# Fitting a minibinder to a ZAD domain-containing protein

A tyrosine sits midway along a helix of our target, a ZAD domain-containing protein from Diptera, offering a ring to lean against and a hydroxyl for hydrogen bonding. The starting binder meets it with two helices joined by a loop. Every structure and binding effect described here comes from computation, with nothing measured.

Target: MTEGMLTNATDQHQTDELNFTTFTDLCRFCSIKSGPAKIHLFDKEAEQRNLLFKIRSLLPTNITKDDFLPKKICERCLIKLEQLFEWKNVCIQTDSVLRNYAESMRAVTATINFQVIRGQVRQFDIYACLVHKCSEIAGIFEHYNR

Starting binder: SKFLKEQKKGHEGFLSIVKEHHKQLMEFIKSFEEDSEEGKEAKKKAIKAAEKAHKPIVAQLEKRIKDIEKASN

Computed backbone of the complex, before any changes:
Amino acid sequence: MTEGMLTNATDQHQTDELNFTTFTDLCRFCSIKSGPAKIHLFDKEAEQRNLLFKIRSLLPTNITKDDFLPKKICERCLIKLEQLFEWKNVCIQTDSVLRNYAESMRAVTATINFQVIRGQVRQFDIYACLVHKCSEIAGIFEHYNR
Amino acid sequence: SKFLKEQKKGHEGFLSIVKEHHKQLMEFIKSFEEDSEEGKEAKKKAIKAAEKAHKPIVAQLEKRIKDIEKASN
């Protein structure tokens, strides 16, 4: 029992260190201890992984060197961040390919002479289906752009 | 991840739709019986436009499928 009392200065430093070191060692995104595989958001590894760019792309938060909040990301949150950024990129490129297809079909429809094509009565059902699909895609695209 | 695998499957399904639509469009255009030089030229323009539109879309989809595969591994 008296061995613990020789640590009075340790107790005071321990309390101060626990208050500040514990807070600054928390993960910025989940508030759990960062752990040994953590990344400091302003270190070279974070810059090489472009982490701040990815964070700002996914979240409305503003992380700066000067704020008083923790500046670490734990392994679990890092994995989630990388997965969410890839998800966002896939979604953006899905939108791009759908948009490019719709625009291409509008261009093809504009090239086809409907009056010449209407003279081909035996193909009417197939042609009507194709034109309807092209017009439907193009109409959807213009609707969402408003 | 499961999401990326589902996205790959979704892109593969869309690629299949694009290819089938192109096949049907080309069969329809090629079925035109045009005796006039104006009709023959219009048929050629339609074929060329459909092919010009198709190739970049397929290339974009195939690249995305490959990229999603790499990201899921």

That tyrosine is Tyr101. It touches Phe14, Val18 and His21 on the binder's first helix and Ile57 on its second. The binder has 73 residues, so all higher numbers belong to the target. Each round mutates the best design so far, called the reference, and is judged against it.

## The first helix

What does H11Y do on the first helix? It is predicted to bind better and becomes the reference. His11 hydrogen-bonds to the target's Thr94, and Tyr11 keeps that bond while also resting against the threonine, so the larger ring plausibly fills the space better. The pose shifts, bringing Phe3 onto Val90 and breaking Arg64's hydrogen bond to Gln93.

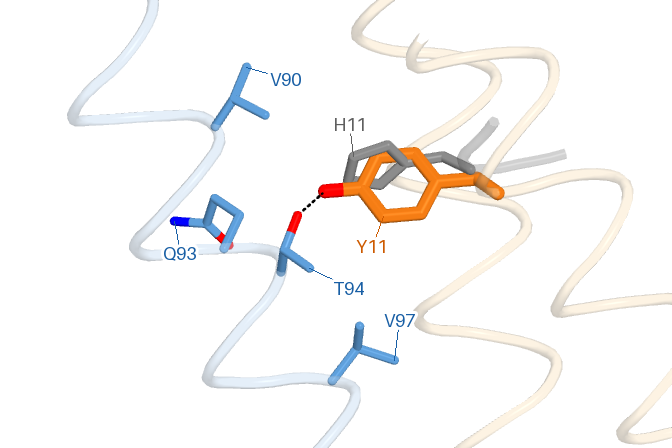
H11Y near Val90, Gln93 and Thr94, with the old side chain gray, the new one orange and target residues blue. The close-ups each come from a single predicted structure, whose polar contacts are dashed; the text counts only contacts that most of the models share.

How does a larger ring fare one turn along, with F14W? This variant is predicted to bind far worse. Phe14 lies on a hydrophobic patch made of Val97, Leu98 and Tyr101, whereas with tryptophan the binder cannot be placed reliably. The double ring may be too bulky.

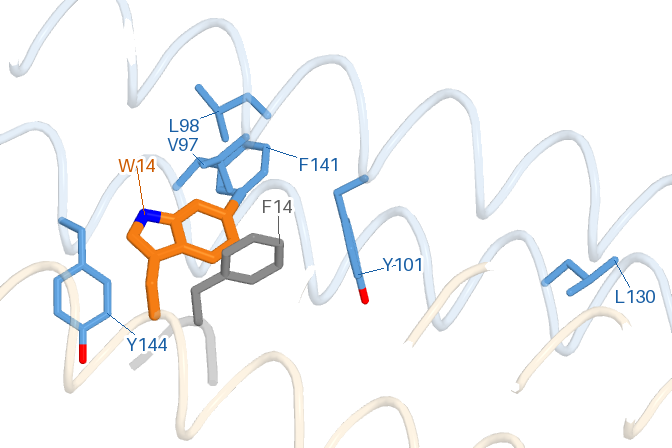
F14W beside the target's Val97, Leu98 and Tyr101.

What about Y11H/H21S/F28R/A42E, spanning both helices? The set is predicted to be severely damaging. It undoes Tyr11, removes His21 with its hydrogen bond to Tyr101, and puts charges where Phe28 meets Ala138 and Phe141 and where Ala42 meets Gln115. No dependable pose emerges, and no single mutation can take the blame.

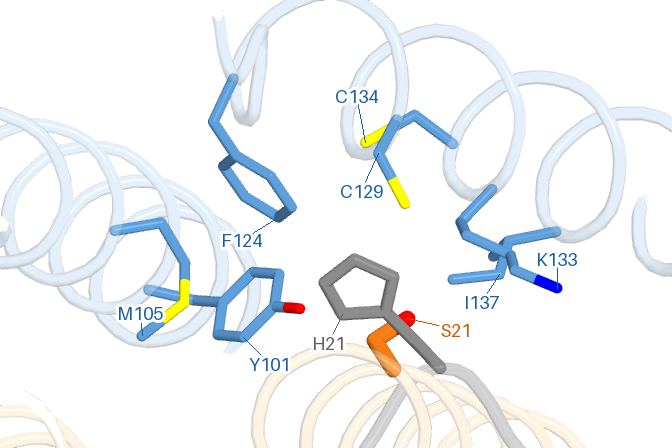
H21S among the target's Tyr101, Met105, Cys129 and Ile137.

## The loop and the central patch

Does S36W, in the binder's loop, make a difference? It is predicted to be tolerated, leaving the reference unchanged. Ser36 has no lasting partner, and although the pose shifts, tryptophan only grazes Gln120.

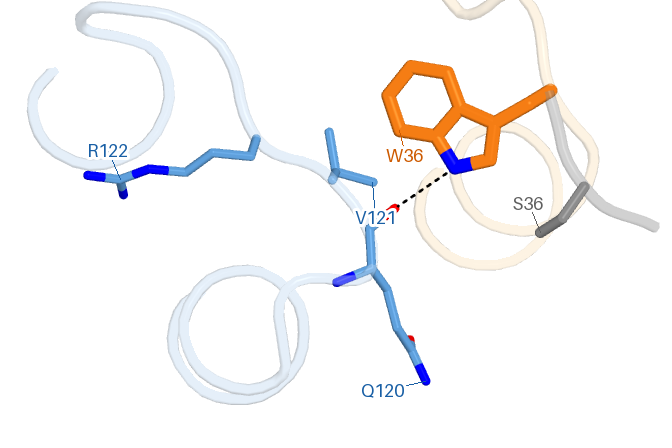
S36W near the target's Gln120, Val121 and Arg122.

What happens with a flexible side chain on the central patch, F14M? The binder is predicted to bind more weakly, and its placement becomes uncertain. Methionine is hydrophobic too, but may not cover Val97, Leu98 and Tyr101 as a flat ring does.

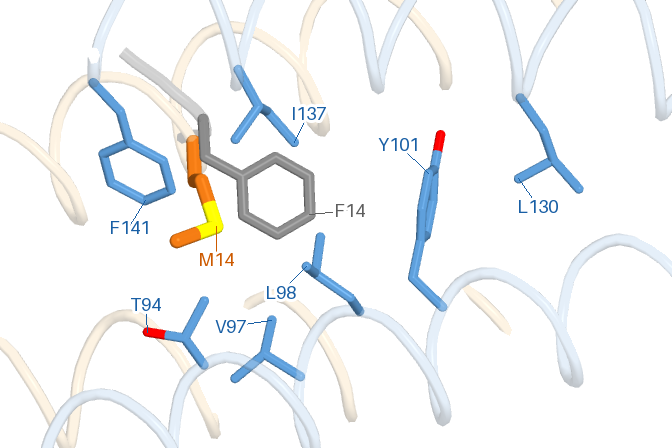
F14M facing the target's Val97, Leu98 and Tyr101.

And F32I, back in the loop? By the score it is about level with the reference, which stays. Phe32 touches Val116, while isoleucine finds no consistent contact. Lys45 now meets Gln115, perhaps offsetting the loss.

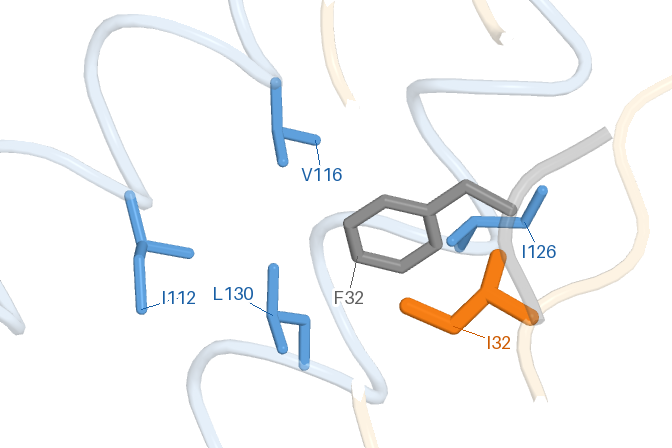
F32I with the target's Ile112, Val116 and Ile126.

## Across both helices

How does Y11F/V18F/H21G/Q60K compare? It is far inferior by the score, with no trustworthy pose. The mutations remove the groups that hydrogen-bond to Thr94, Tyr101, Ser96 and Asn100, and enlarge Val18 right against Tyr101. Glycine also tends to loosen helices. Any of these could contribute.

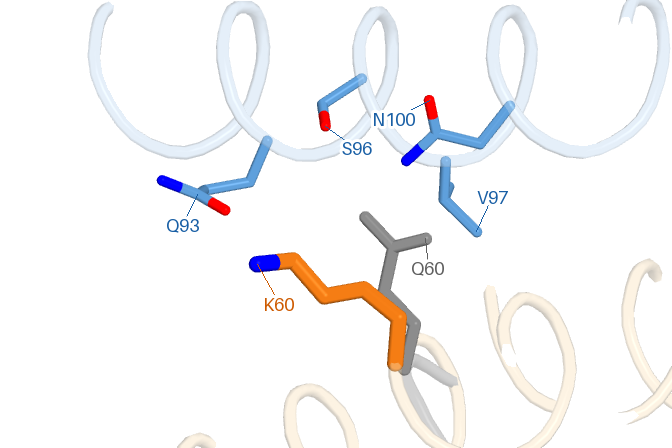
Q60K near the target's Ser96, Val97 and Asn100, with the variant overlaid on the earlier pose.

What comes of A42S/R64H on the second helix? The pair is predicted to be advantageous, and both mutations enter the reference. Ser42 gives up alanine's contact with Gln115, His64 lies against Gln93 as arginine does, and the loop's Phe32 gains Val121. These contacts do not clearly explain the improvement.

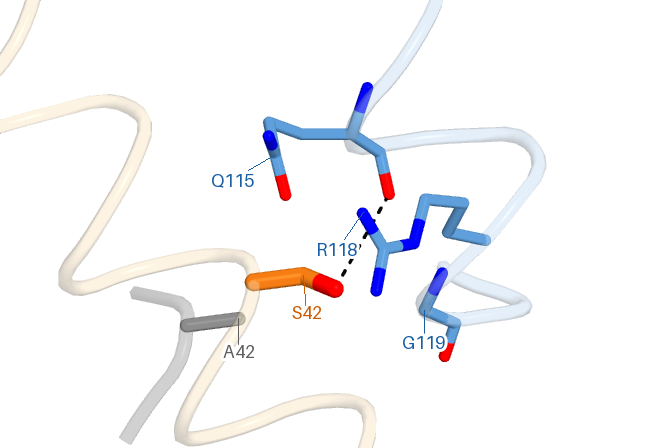
A42S beside the target's Gln115, Arg118 and Gly119.

What if the second helix turns more polar, with I57Q? The result is predicted to bind worse. Glutamine retains isoleucine's contacts with Asn100 and Tyr101 and adds hydrogen bonds to Ser104 and the Asn100 backbone, while Phe32 loses Val121. A polar group must shed water to enter an interface, and the new bonds may not repay that cost.

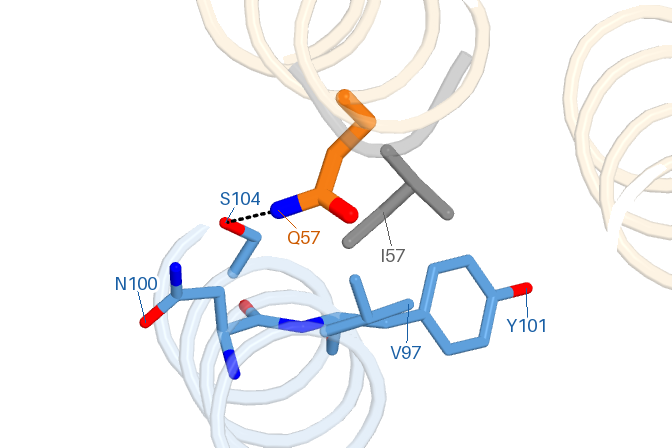
I57Q against the target's Asn100, Tyr101 and Ser104.

## The first helix from end to end

Where does L4K/H21S land? It is inferior by the score. Lys4 keeps leucine's contact with Glu86 and adds a salt bridge. His21, however, bonds to Tyr101 and leans on Lys133 in this reference, while the short serine only brushes Tyr101 and Cys129. That loss may outweigh the salt bridge, though neither mutation is tested alone.

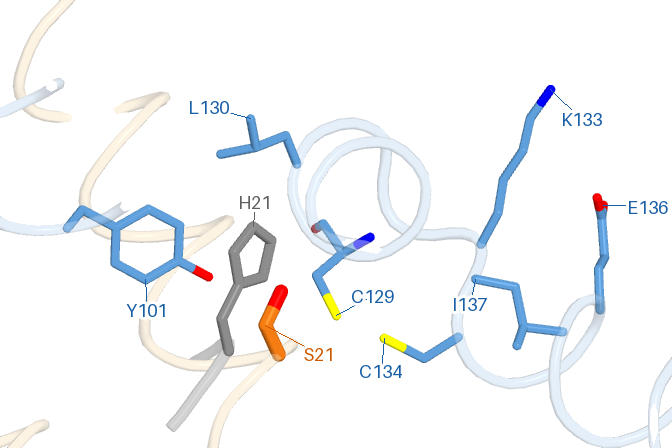
H21S with the target's Tyr101, Cys129 and Lys133.

Does F28M matter, near the helix's far end? Predicted binding is about the same, so the reference stands. Phe28 now sits against Phe124 and Ile126, whereas methionine merely skims Ile112, and Phe32 loses Val121. The ring at position 28 seems dispensable.

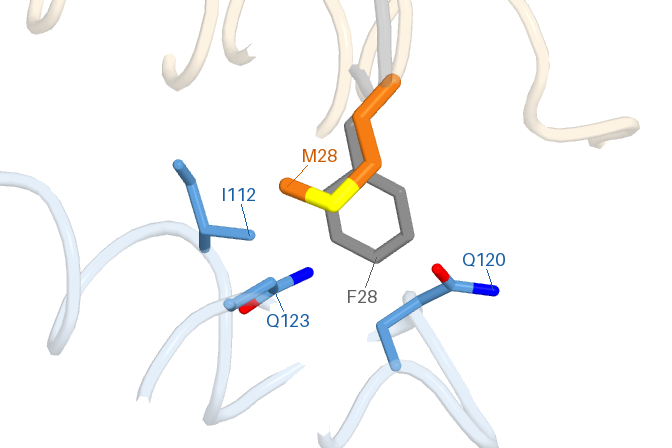
F28M near the target's Ile112, Gln120 and Gln123, with the old binder overlaid on the new pose.

What follows from F14I/S42D? The pair is predicted to bind much more weakly. In a shifted pose, Ile14 touches Ile137 instead of the central patch, Leu25 gains Phe124, and Phe32 leaves Val121. Position 42 has no stable partner either way, which points toward the missing ring without proving it responsible.

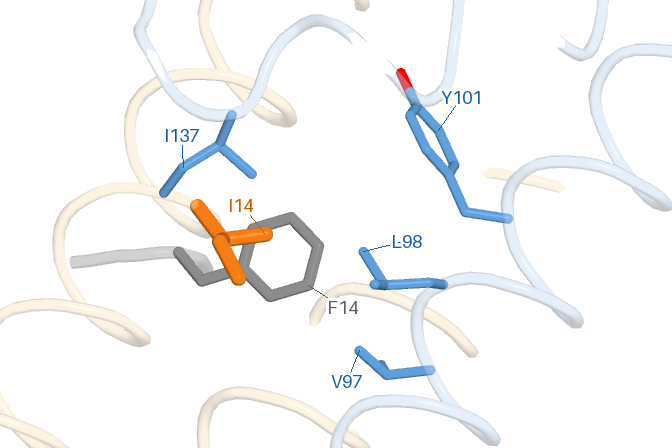
F14I with the target's Val97, Leu98, Tyr101 and Ile137.

How about S1T/Q7E/F28I/A50V? These are predicted to be tolerated, but are not carried forward. Thr1 turns a glancing contact with Glu86 into a hydrogen bond, Glu7 stays on Val90, and position 50 still hardly reaches Val108. As the pose shifts, Ile28 trades Phe124 and Ile126 for Cys129, Leu130 and Lys133, with Leu25 and Ile29 gaining contacts nearby. New contacts alone do not guarantee improvement.

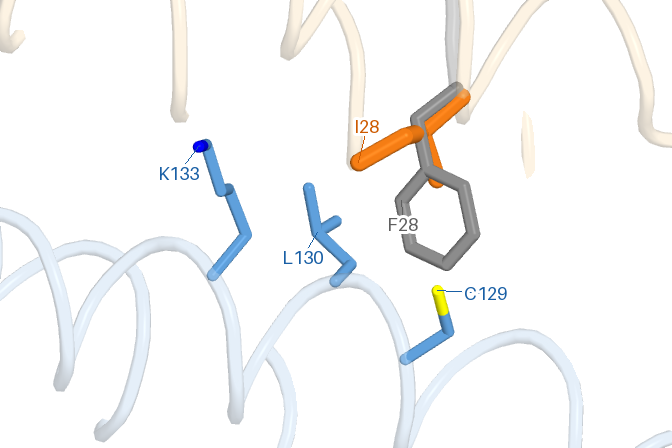
F28I beside the target's Cys129, Leu130 and Lys133, with the old binder overlaid on the new pose.

What is the effect of S1Y/F14L/E38T/A46Y? This design is predicted to bind far worse. Tyr1 and Thr38 find no regular partners, while Tyr46 reaches well beyond alanine to engage Thr111, Ile112 and Gln115, and Ala49 loses Thr111. Leu14 keeps only Leu98 of the central patch. That fits the other replacements of Phe14, although the cause is not isolated.

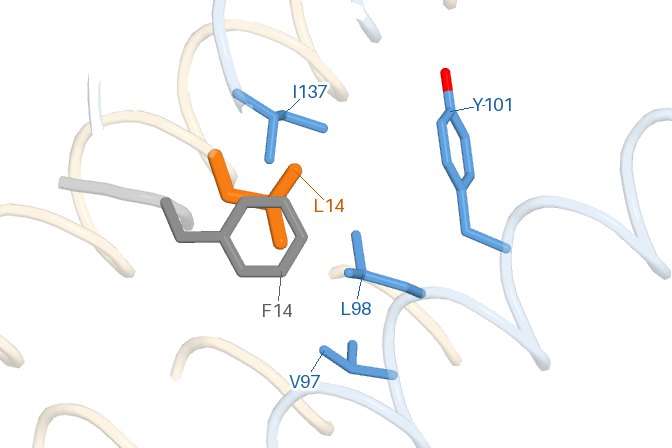
F14L facing the target's Val97, Leu98 and Tyr101.

## Around the loop and Lys133

What do F28M/I29M/F32I/S36W do together? The combination is predicted to bind more tightly and becomes the reference. The pose shifts, moving position 28 from Phe124 and Ile126 onto Cys129 and Leu130, and position 32 from Val121 onto Ile126 and Tyr127. Two previously unengaged positions join in: Met29 meets Leu130, and Trp36 lies against Gln120 and Arg122. Leu25 gains Lys133 and Cys134, and His21 bonds to the Lys133 backbone.

Three of these mutations make little difference singly, and I29M is never tested alone. The gain could come from Met29, or from several hydrophobic side chains settling onto the surface together.

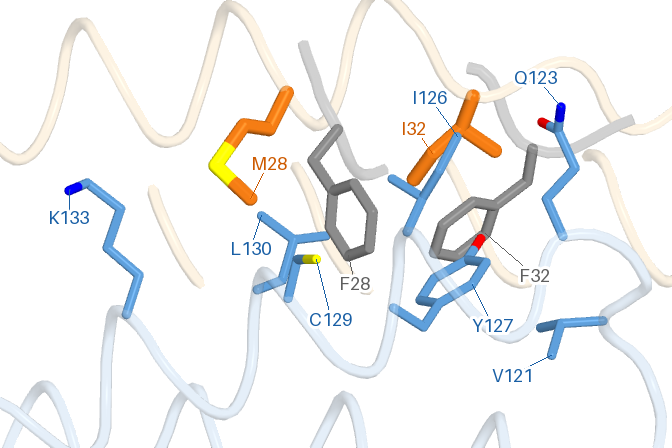
F32I and F28M beside the target's Ile126, Tyr127, Cys129 and Leu130.

What happens when H21E places a negative charge beside Lys133? It is predicted to be strongly damaging. Glutamate forms a salt bridge with the lysine, but loses histidine's backbone hydrogen bond and its contact with Ile137, and Leu25 comes away from the target. It also sits close to Glu136, so repulsion and lost packing probably outweigh the attraction.

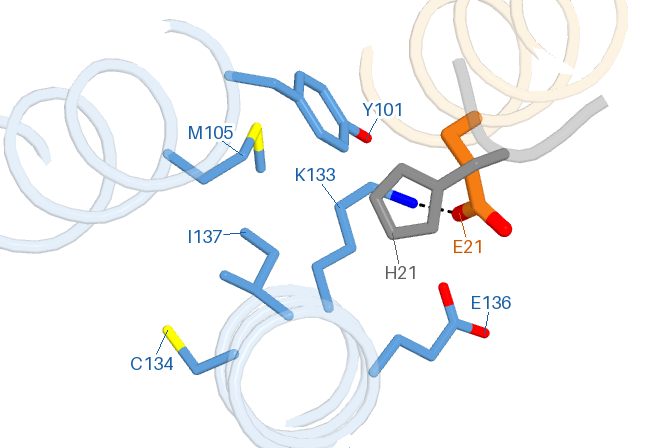
H21E among the target's Lys133, Glu136 and Ile137.

And removing a charge from the loop, with E34L? The variant is far inferior by the score. Glu34 nestles against Val121 and Arg122 and hydrogen-bonds to the backbone of Arg122 and Gln123. Leucine's side chain cannot make such bonds and scarcely reaches Gln123. Tyr11 and His21 also lose their bonds to the backbone of Val90 and Lys133, suggesting that Glu34 helps seat the whole binder.

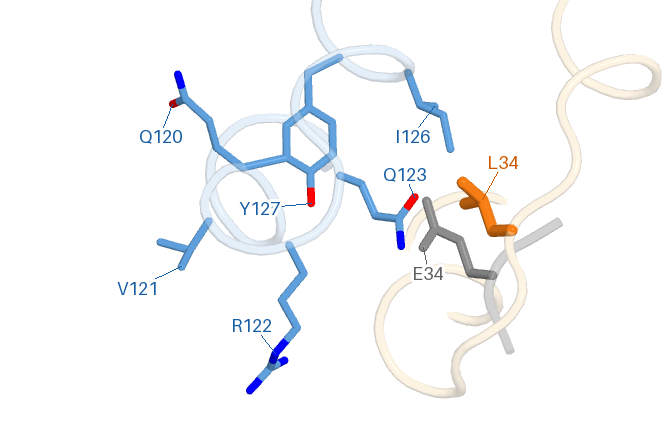
E34L next to the target's Val121, Arg122 and Gln123.

## The whole interface

The best design carries H11Y/F28M/I29M/F32I/S36W/A42S/R64H. It is predicted to bind far better than the start, with a confidently modelled interface.

Final binder: SKFLKEQKKGYEGFLSIVKEHHKQLMEMMKSIEEDWEEGKESKKKAIKAAEKAHKPIVAQLEKHIKDIEKASN

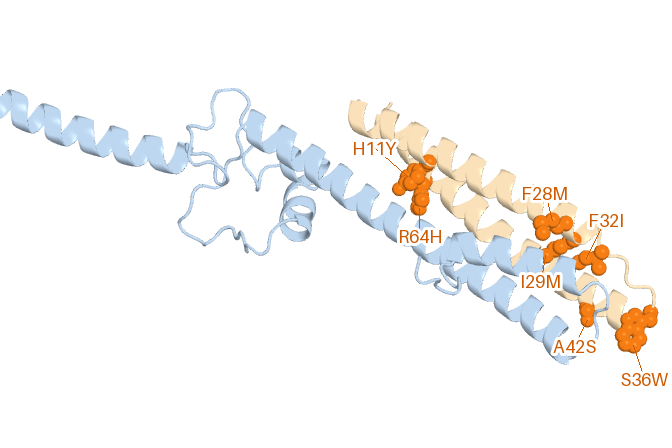
The final complex, with the target pale blue, the binder pale orange and side chains that differ from the start as orange spheres.

What does this target want? The predictions favor phenylalanine at binder position 14, covering Val97, Leu98 and Tyr101: every variant with tryptophan, methionine, isoleucine or leucine there fares worse. They also favor tyrosine at 11 against Thr94, hydrophobic isoleucine at 57 beside Tyr101, and histidine at 21 and glutamate at 34 for hydrogen bonds to the target's backbone.

Around the loop, they favor hydrophobic side chains at 28, 29, 32 and 36 as a group, covering the target from Gln120 to Leu130. Ser42 and His64 are supported only as a pair. They disfavor a polar replacement at 57, a greasy one at 34, and an acid at 21 near the target's Glu136. Shrinking position 21 looks risky too, though that evidence comes only from combined mutations.